The target is a bacterial DUF3883 domain-containing protein.

Target sequence: MGWCQISRRVDPDIRRKSELAAENFLVAALREEGYPEDRIERVGHLKLGFGIRAHHVIDEMTGEVHVKRFEVKSRARGQPVRLTTNEWCKAQQFSDTYWLSVIRVSLGESSELVRIKNPAACLDHAKREIVAGRFLEIPAEAVMAVGWCES

Starting minibinder sequence: MTPDQRRINDAIAELAAQGLAGDPDYALILAAAEFFRELDPDDPDQRREQERLKRKIGRHVDAIRRRARAA

Computed backbone of the complex, before any changes:
Amino acid sequence: MGWCQISRRVDPDIRRKSELAAENFLVAALREEGYPEDRIERVGHLKLGFGIRAHHVIDEMTGEVHVKRFEVKSRARGQPVRLTTNEWCKAQQFSDTYWLSVIRVSLGESSELVRIKNPAACLDHAKREIVAGRFLEIPAEAVMAVGWCES
Amino acid sequence: MTPDQRRINDAIAELAAQGLAGDPDYALILAAAEFFRELDPDDPDQRREQERLKRKIGRHVDAIRRRARAA
């Protein structure tokens, strides 16, 4: 099977629009959870290994904040989720403050948001390296098994 | 610690010493300062974000002080 048998690669413009739609879905969900708009920042253009940075106040007397970092992926139901090695390294670095958010898409159905706290800890057993170590792929069933992991 | 980080840390400490840490914009300053430290100044895009964060911090410091004087 040669590369010429591969029907197509995803158009970069289509991939960018899909990524934007996924980010918009997550931002809307965060706002519904009570995050003020000025506490949600889109940072995907900075190539930091996550796309959204948000914070909330945990002590109103001192102003102390808790920061969450979100990488959002949009996948058809049943499809594995891919993370770059940089995204995985950042997930390891930020641990409990790093969230993988998977938007499961099906034709004719509402999209479903699955949230995974600290994926580097709870999905390490299920990952596999692909594309010469540039990506880690995680089976959909593993994502669904730990999707509300509260470490 | 870079000169920018020192100036930001000094501004945060001064607001707290003045009893102004309860202002909602103080949390925005703390979050921005933490983000500033996460960024690589040698990456042009991240350096540009650091400059944006400095301006954002300045605006919030000014707003907090303005409210405190009006009180």

All structures and outcomes described here are computed predictions, and real binding may differ.

The Ala21Pro/Arg52Leu double mutant is likely a large setback relative to the starting design. In the starting binder, Ala21 lies in a loop against target Thr62, and Arg52 in helix 3 forms a salt bridge with target Glu41. The mutant cannot be placed reliably on the target, so its contacts are unknown. Leucine cannot form the salt bridge and proline restricts the loop backbone, but their effects cannot be separated. The starting design remains the current lead.

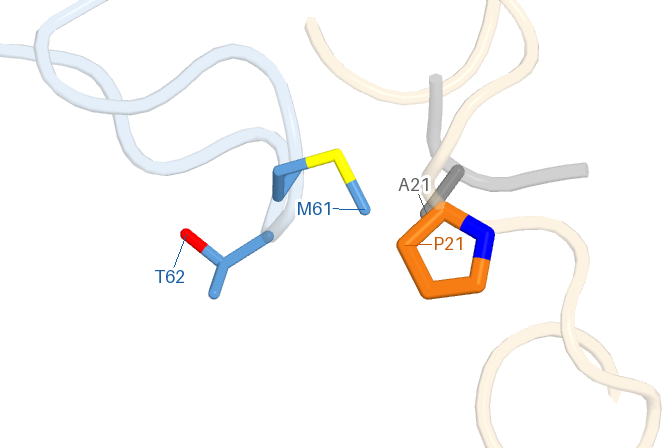
Binder mutation Ala21Pro near target Met61 and Thr62, with the old side chain in gray, the new one in orange and target residues in blue. In every panel, a dashed line is a polar contact in that particular model; some don't hold up in repeat predictions, and the text doesn't count them.

According to the structural model, Leu28Asp increases binding to the target. Leu28, early in binder helix 2, rests against target Asp38, a poor match between a hydrocarbon and a charged group. Aspartate instead forms a salt bridge with target Arg39 and a hydrogen bond to target His55, while neighboring binder Ala27 gains contact with target Gly63. This polar patch appears to suit a short, acidic side chain. The Leu28Asp mutant becomes the current lead.

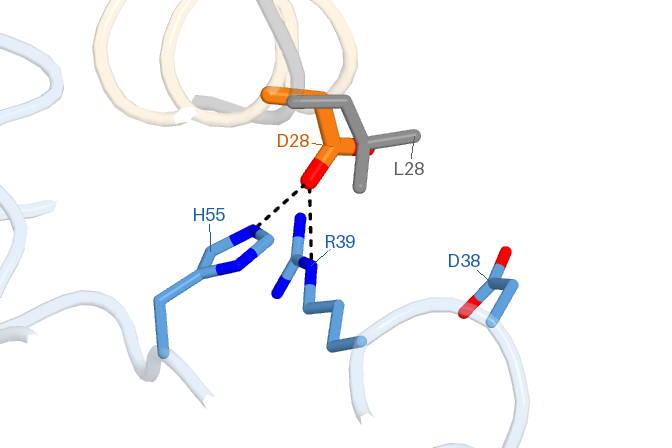
Binder mutation Leu28Asp with target Asp38, Arg39 and His55.

The predicted affinity of the Glu34Ala mutant comes out behind that of the current lead. Glu34 extends from binder helix 2 to form a salt bridge with target Arg69, whereas alanine only grazes target Arg53. Removing a negative charge beside these arginines is the probable cause, and the glutamate is retained.

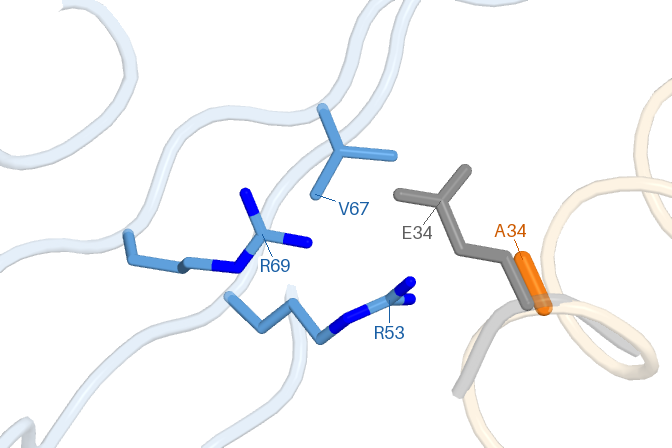
Binder mutation Glu34Ala with target Arg53, Val67 and Arg69.

The Phe35Trp mutant is predicted to be a much weaker binder than the current lead. Phe35, in helix 2, sits against target Val43, Leu48 and Arg53. Tryptophan keeps these partners and also reaches target Leu46 and Phe50, and binder Ala27 gains contact with target Val57. However, binder Ala21 and Tyr26 lose their contacts with target Thr62 and Gly63, and the backbone hydrogen bond from binder Pro24 to target Arg39 disappears. The larger ring may shift the binder, so that extra local contact comes at the expense of the fit elsewhere.

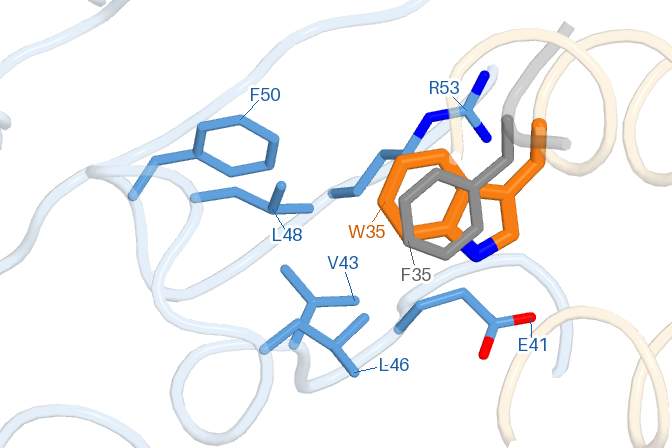
Binder mutation Phe35Trp with target Val43, Leu46, Leu48, Phe50 and Arg53.

Carrying Tyr26Pro, the modelled complex appears far less stable than that of the current lead. Tyr26, at the start of binder helix 2, lies across target Thr62 and Gly63, while proline makes only marginal contact with Gly63. Binder Ala21 also separates from target Thr62, and binder Lys56 loses its salt bridge with target Glu41. Loss of the aromatic surface, perhaps compounded by a constrained backbone, could explain why the disturbance extends to helix 3.

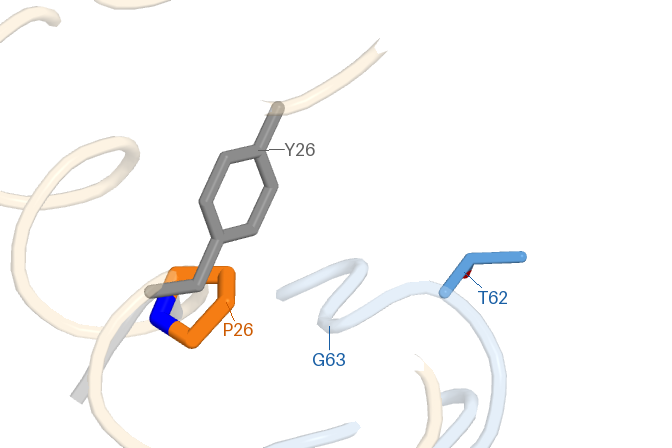
Binder mutation Tyr26Pro with target Thr62 and Gly63.

Glu38Gln is likely a major setback. Binder Glu38, toward the end of helix 2, forms salt bridges with target Arg53 and Arg69 and touches target Phe94. Glutamine preserves only the Phe94 contact. Binder Phe35 moves from target Val43 and Leu48 to Val67, binder Ala21 leaves target Thr62, and binder Arg52 comes close to the like charge of target Arg53. Because glutamine is nearly the same shape as glutamate, the result suggests that the negative charge itself holds this part of the helix in position.

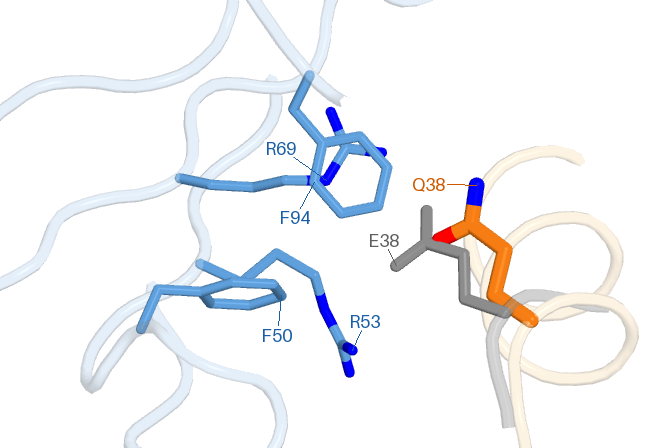
Binder mutation Glu38Gln with target Arg53, Arg69 and Phe94.

According to the model, combining Glu34Ala and Glu38Gln greatly decreases binding. The binder's salt bridges to target Arg53 and Arg69 are gone: Ala34 has no consistent partner, and Gln38 only brushes Arg69. Binder Phe35 shifts from target Val43 toward His55 and Val67, and binder Ala21 and Tyr26 lose contact with target Thr62 and Gly63. The result agrees with the single mutants, of which Glu38Gln already produces a large predicted loss. Both glutamates stay in the current lead.

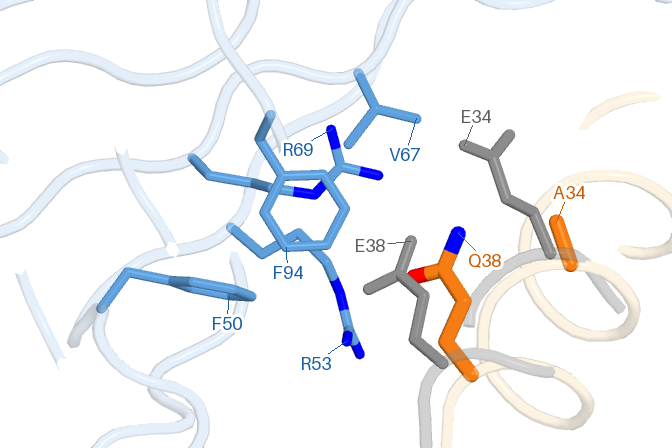
Binder mutations Glu34Ala and Glu38Gln with target Arg53, Val67, Arg69 and Phe94.

In computed affinity, the Tyr26Ser mutant falls behind the current lead. Serine makes no lasting contact with the target, where the tyrosine covers target Thr62 and Gly63. Binder Ala21 and Ala27 lose their contacts with the same loop and strand. Serine retains a hydroxyl group but probably lacks the reach and flat surface needed to lie against this segment.

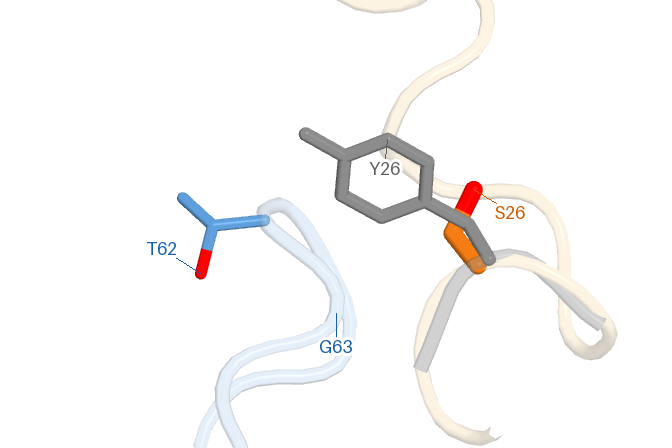
Binder mutation Tyr26Ser with target Thr62 and Gly63.

The Asp28Ser mutant is expected to bind more weakly than the current lead. The binder's salt bridge with target Arg39 and hydrogen bond to target His55 give way to glancing contacts with both residues. A small polar side chain thus seems insufficient here, which supports a specific role for the carboxylate of Asp28.

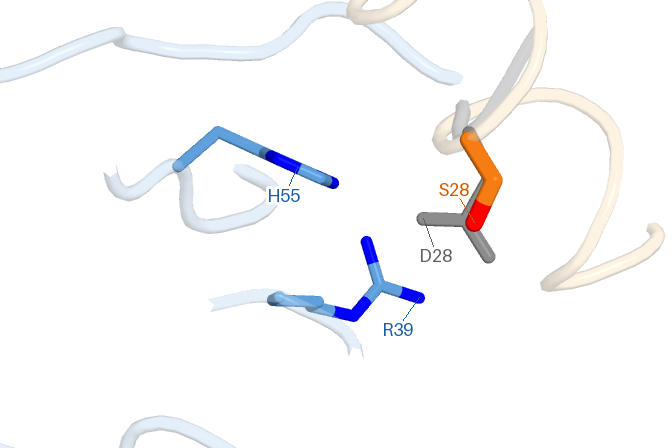
Binder mutation Asp28Ser with target Arg39 and His55.

With Leu30Pro, the predicted complex appears much less stable than that of the current lead. Binder Leu30 only skims target Thr62, Gly63 and Glu64, and proline has no persistent target contact. Binder Ala21 and Tyr26 both lose contact with target Thr62. So little direct contact is at stake that the backbone is the more plausible cause: proline lacks the amide hydrogen needed beyond the first turn of a helix and probably distorts helix 2.

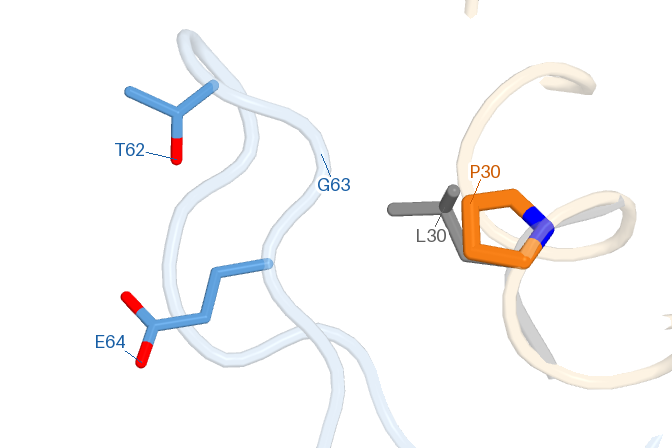
Binder mutation Leu30Pro with target Thr62, Gly63 and Glu64.

The Ala27Pro/Leu30Arg double mutant is likely an improvement. Binder Pro27 keeps the alanine's contact with target Gly63 and adds one with target Val57. Binder Arg30 replaces the leucine's marginal contacts with a hydrogen bond to the backbone of target Thr62, although binder Tyr26 no longer touches that residue. Position 27 lies in the first turn of helix 2, where proline is generally well tolerated, and arginine is long enough to reach an exposed backbone carbonyl. Either mutation or both may account for the gain. Both are carried forward with Leu28Asp as the current lead.

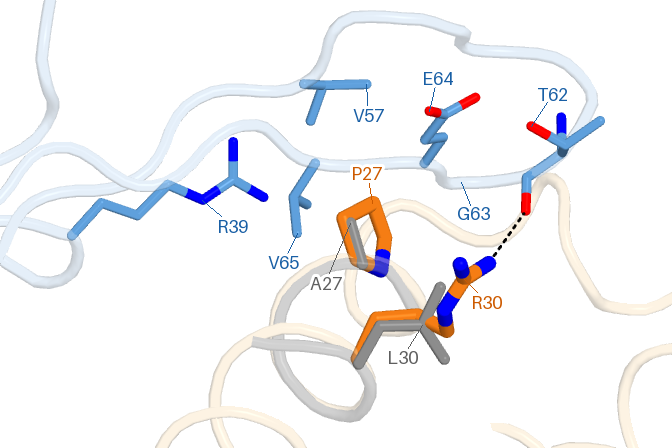
Binder mutations Ala27Pro and Leu30Arg with target Val57, Thr62 and Gly63.

The model indicates that Phe35Asp with Gln46Phe sharply decreases binding. In the current lead, Phe35 contacts target Val43, Leu48 and Arg53, while Gln46 in binder helix 3 lies against target Leu46 and Leu48 and hydrogen bonds to the Leu46 backbone. No reliable binding arrangement emerges for the mutant. Aspartate would put a charge on a largely hydrophobic patch, and phenylalanine cannot make the glutamine's hydrogen bond, so either mutation could be responsible.

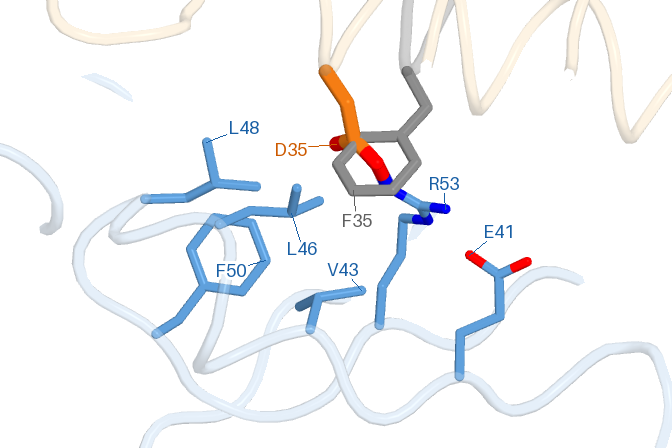
Binder mutation Phe35Asp with target Val43, Leu46, Leu48 and Arg53.

Set against the current lead, the predicted affinity of the Tyr26Trp mutant comes out lower. Tryptophan maintains contact with target Gly63 and adds a hydrogen bond to the backbone of target Thr62. Meanwhile, binder Arg30 loses its own bond to that backbone, and binder Pro24 loses its bond to target Arg39. Binder Asp28 moves away from the like charge of target Asp38, but this apparently does not compensate. The bulkier ring may displace neighboring interactions, suggesting that aromatic character alone is not enough at this position.

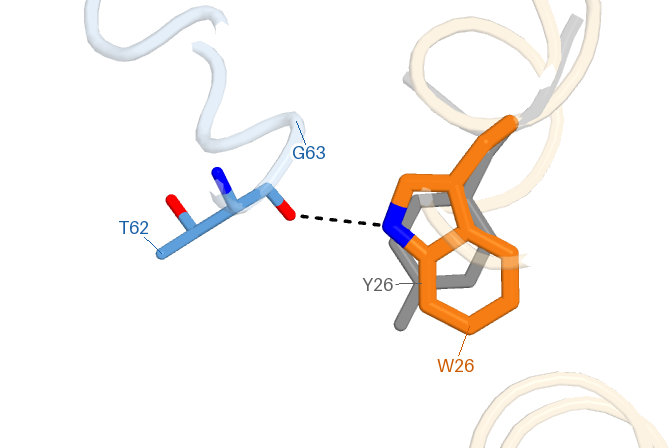
Binder mutation Tyr26Trp with target Thr62 and Gly63.

The Asp28Trp mutant is modelled as a weaker binder than the current lead. Tryptophan removes the close approach of like charges with target Asp38, but it gives up the bonds to target Arg39 and His55 and only brushes Asp38 and His55. Binder Ala31 gains a backbone hydrogen bond to target Arg53, while binder Pro24, Pro27 and Gln46 lose contacts with target Arg39, Gly63 and Leu46, respectively. Aspartate outperforms leucine, serine and tryptophan here, so its polar bonds appear to outweigh the nearby repulsion.

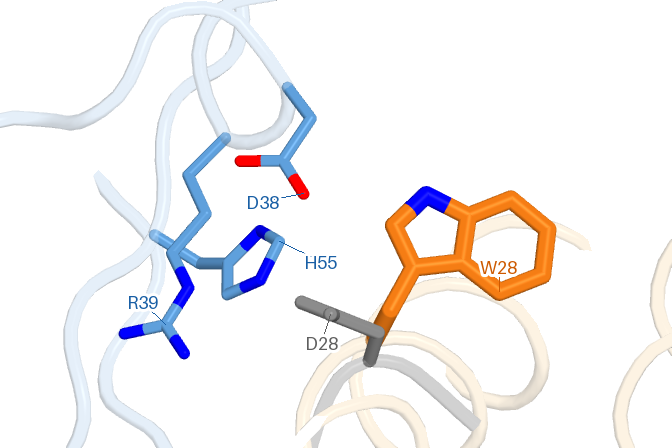
Binder mutation Asp28Trp with target Asp38, Arg39 and His55.

Carrying Pro27Trp and Arg30Glu, the computed complex appears far less stable than that of the current lead. Binder Trp27 retains contact with target Val57 and Gly63 and extends to Glu60. Binder Glu30 cannot donate the arginine's hydrogen bond to target Thr62 and sits only loosely by Gly63 and Val65. Binder Ala31 gains a backbone hydrogen bond to target Arg53, but binder Pro24 loses its bond to target Arg39, and binder Gln46 no longer rests against target Leu46. Added bulk at position 27 and an acid near target Glu64 are both possible causes.

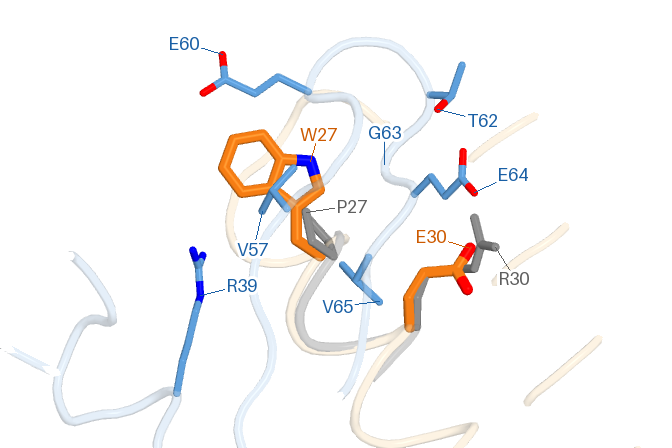
Binder mutations Pro27Trp and Arg30Glu with target Val57, Glu60, Thr62, Gly63, Glu64 and Val65.

Tyr26Asp is likely a setback. Aspartate makes only slight contact with target Thr62 and Gly63, in place of the tyrosine's firmer contact with Gly63. Binder Pro24 loses its hydrogen bond to target Arg39, and binder Asp28 moves away from target Asp38. Together with the proline, serine and tryptophan mutants, this suggests that the site favors a ring of about tyrosine's size.

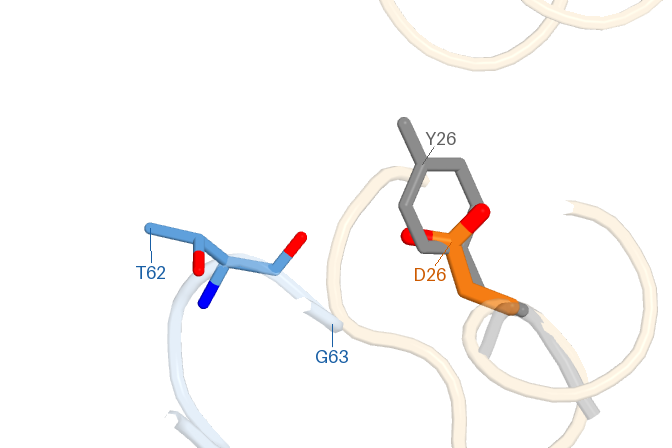
Binder mutation Tyr26Asp with target Thr62 and Gly63.

According to the structural model, Ala31Leu strongly decreases binding. Both side chains contact target His55 from the middle of binder helix 2. With leucine, however, binder Asp28 loses its hydrogen bond to His55 and moves away from target Asp38, and binder Pro24 loses its bond to target Arg39. The larger side chain probably acts as a wedge where the helix must approach the target strand closely.

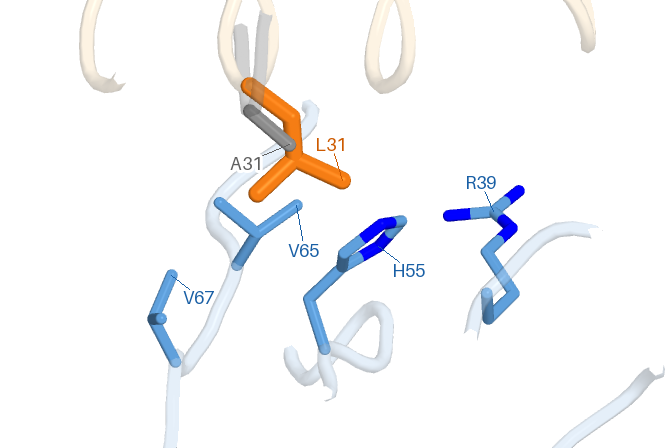
Binder mutation Ala31Leu with target Arg39, His55, Val65 and Val67.

The expected affinity of the Glu38His/Leu39His double mutant comes out far behind that of the current lead. In the lead, binder Glu38 pairs with target Arg53 and Arg69 and touches Phe94, and binder Leu39, in the following loop, contacts target Leu48. The mutant's position on the target is too uncertain to assign contacts. Loss of the negative charge would be consistent with Glu38Gln, although replacing the hydrophobic leucine may also contribute.

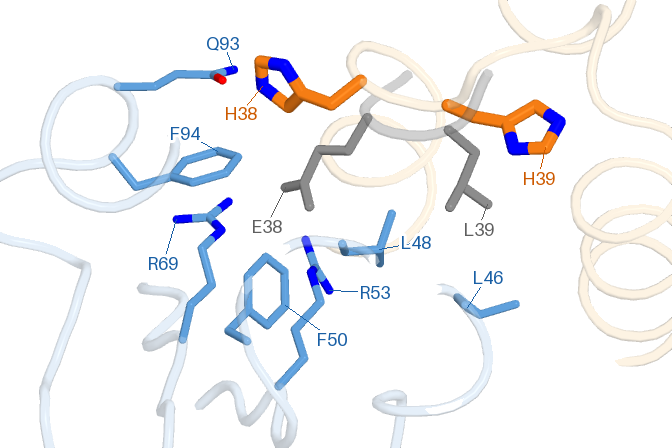
Binder mutations Glu38His and Leu39His, laid onto the pose of the current lead, with target Leu48, Arg53, Arg69 and Phe94.

The best design overall carries Ala27Pro, Leu28Asp and Leu30Arg. It is predicted to bind far better than the starting design, and its interface is modelled with confidence.

Final sequence: MTPDQRRINDAIAELAAQGLAGDPDYPDIRAAAEFFRELDPDDPDQRREQERLKRKIGRHVDAIRRRARAA

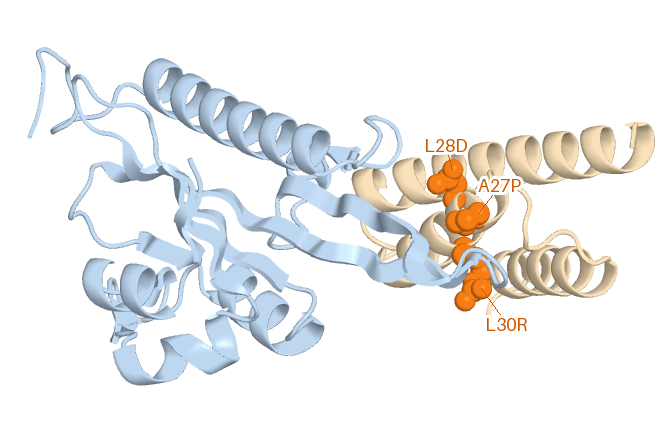
The whole final complex, with the target in pale blue, the binder in pale orange and the side chains that differ from the start as orange spheres.

For this target, the predictions favor a binder whose helix 2 presents acidic side chains to the target's arginines: Asp28 to Arg39 and the adjacent His55, Glu34 to Arg69, and especially Glu38 to Arg53 and Arg69. Between these, they favor a small residue at binder position 31 against target His55 and phenylalanine at position 35 against target Val43, Leu48 and Arg53. The target segment from Val57 to Gly63 is best matched by binder Tyr26 together with Pro27 and Arg30, a pair whose separate contributions are unresolved. Binder Pro24 supplies a backbone hydrogen bond to target Arg39. Binder Leu39 and Gln46 cover the target's Leu46 and Leu48 patch, and binder Arg52 and Lys56 pair with target Glu41, although none of these positions is tested alone.

The predictions argue against neutralizing the acids at binder positions 28, 34 and 38, enlarging positions 31 or 35, replacing Tyr26 with a much smaller or a bulkier residue, and placing proline at positions 26 or 30. Larger side chains that add local contacts repeatedly lose others elsewhere, so close fit and matched charge appear to matter more than added bulk.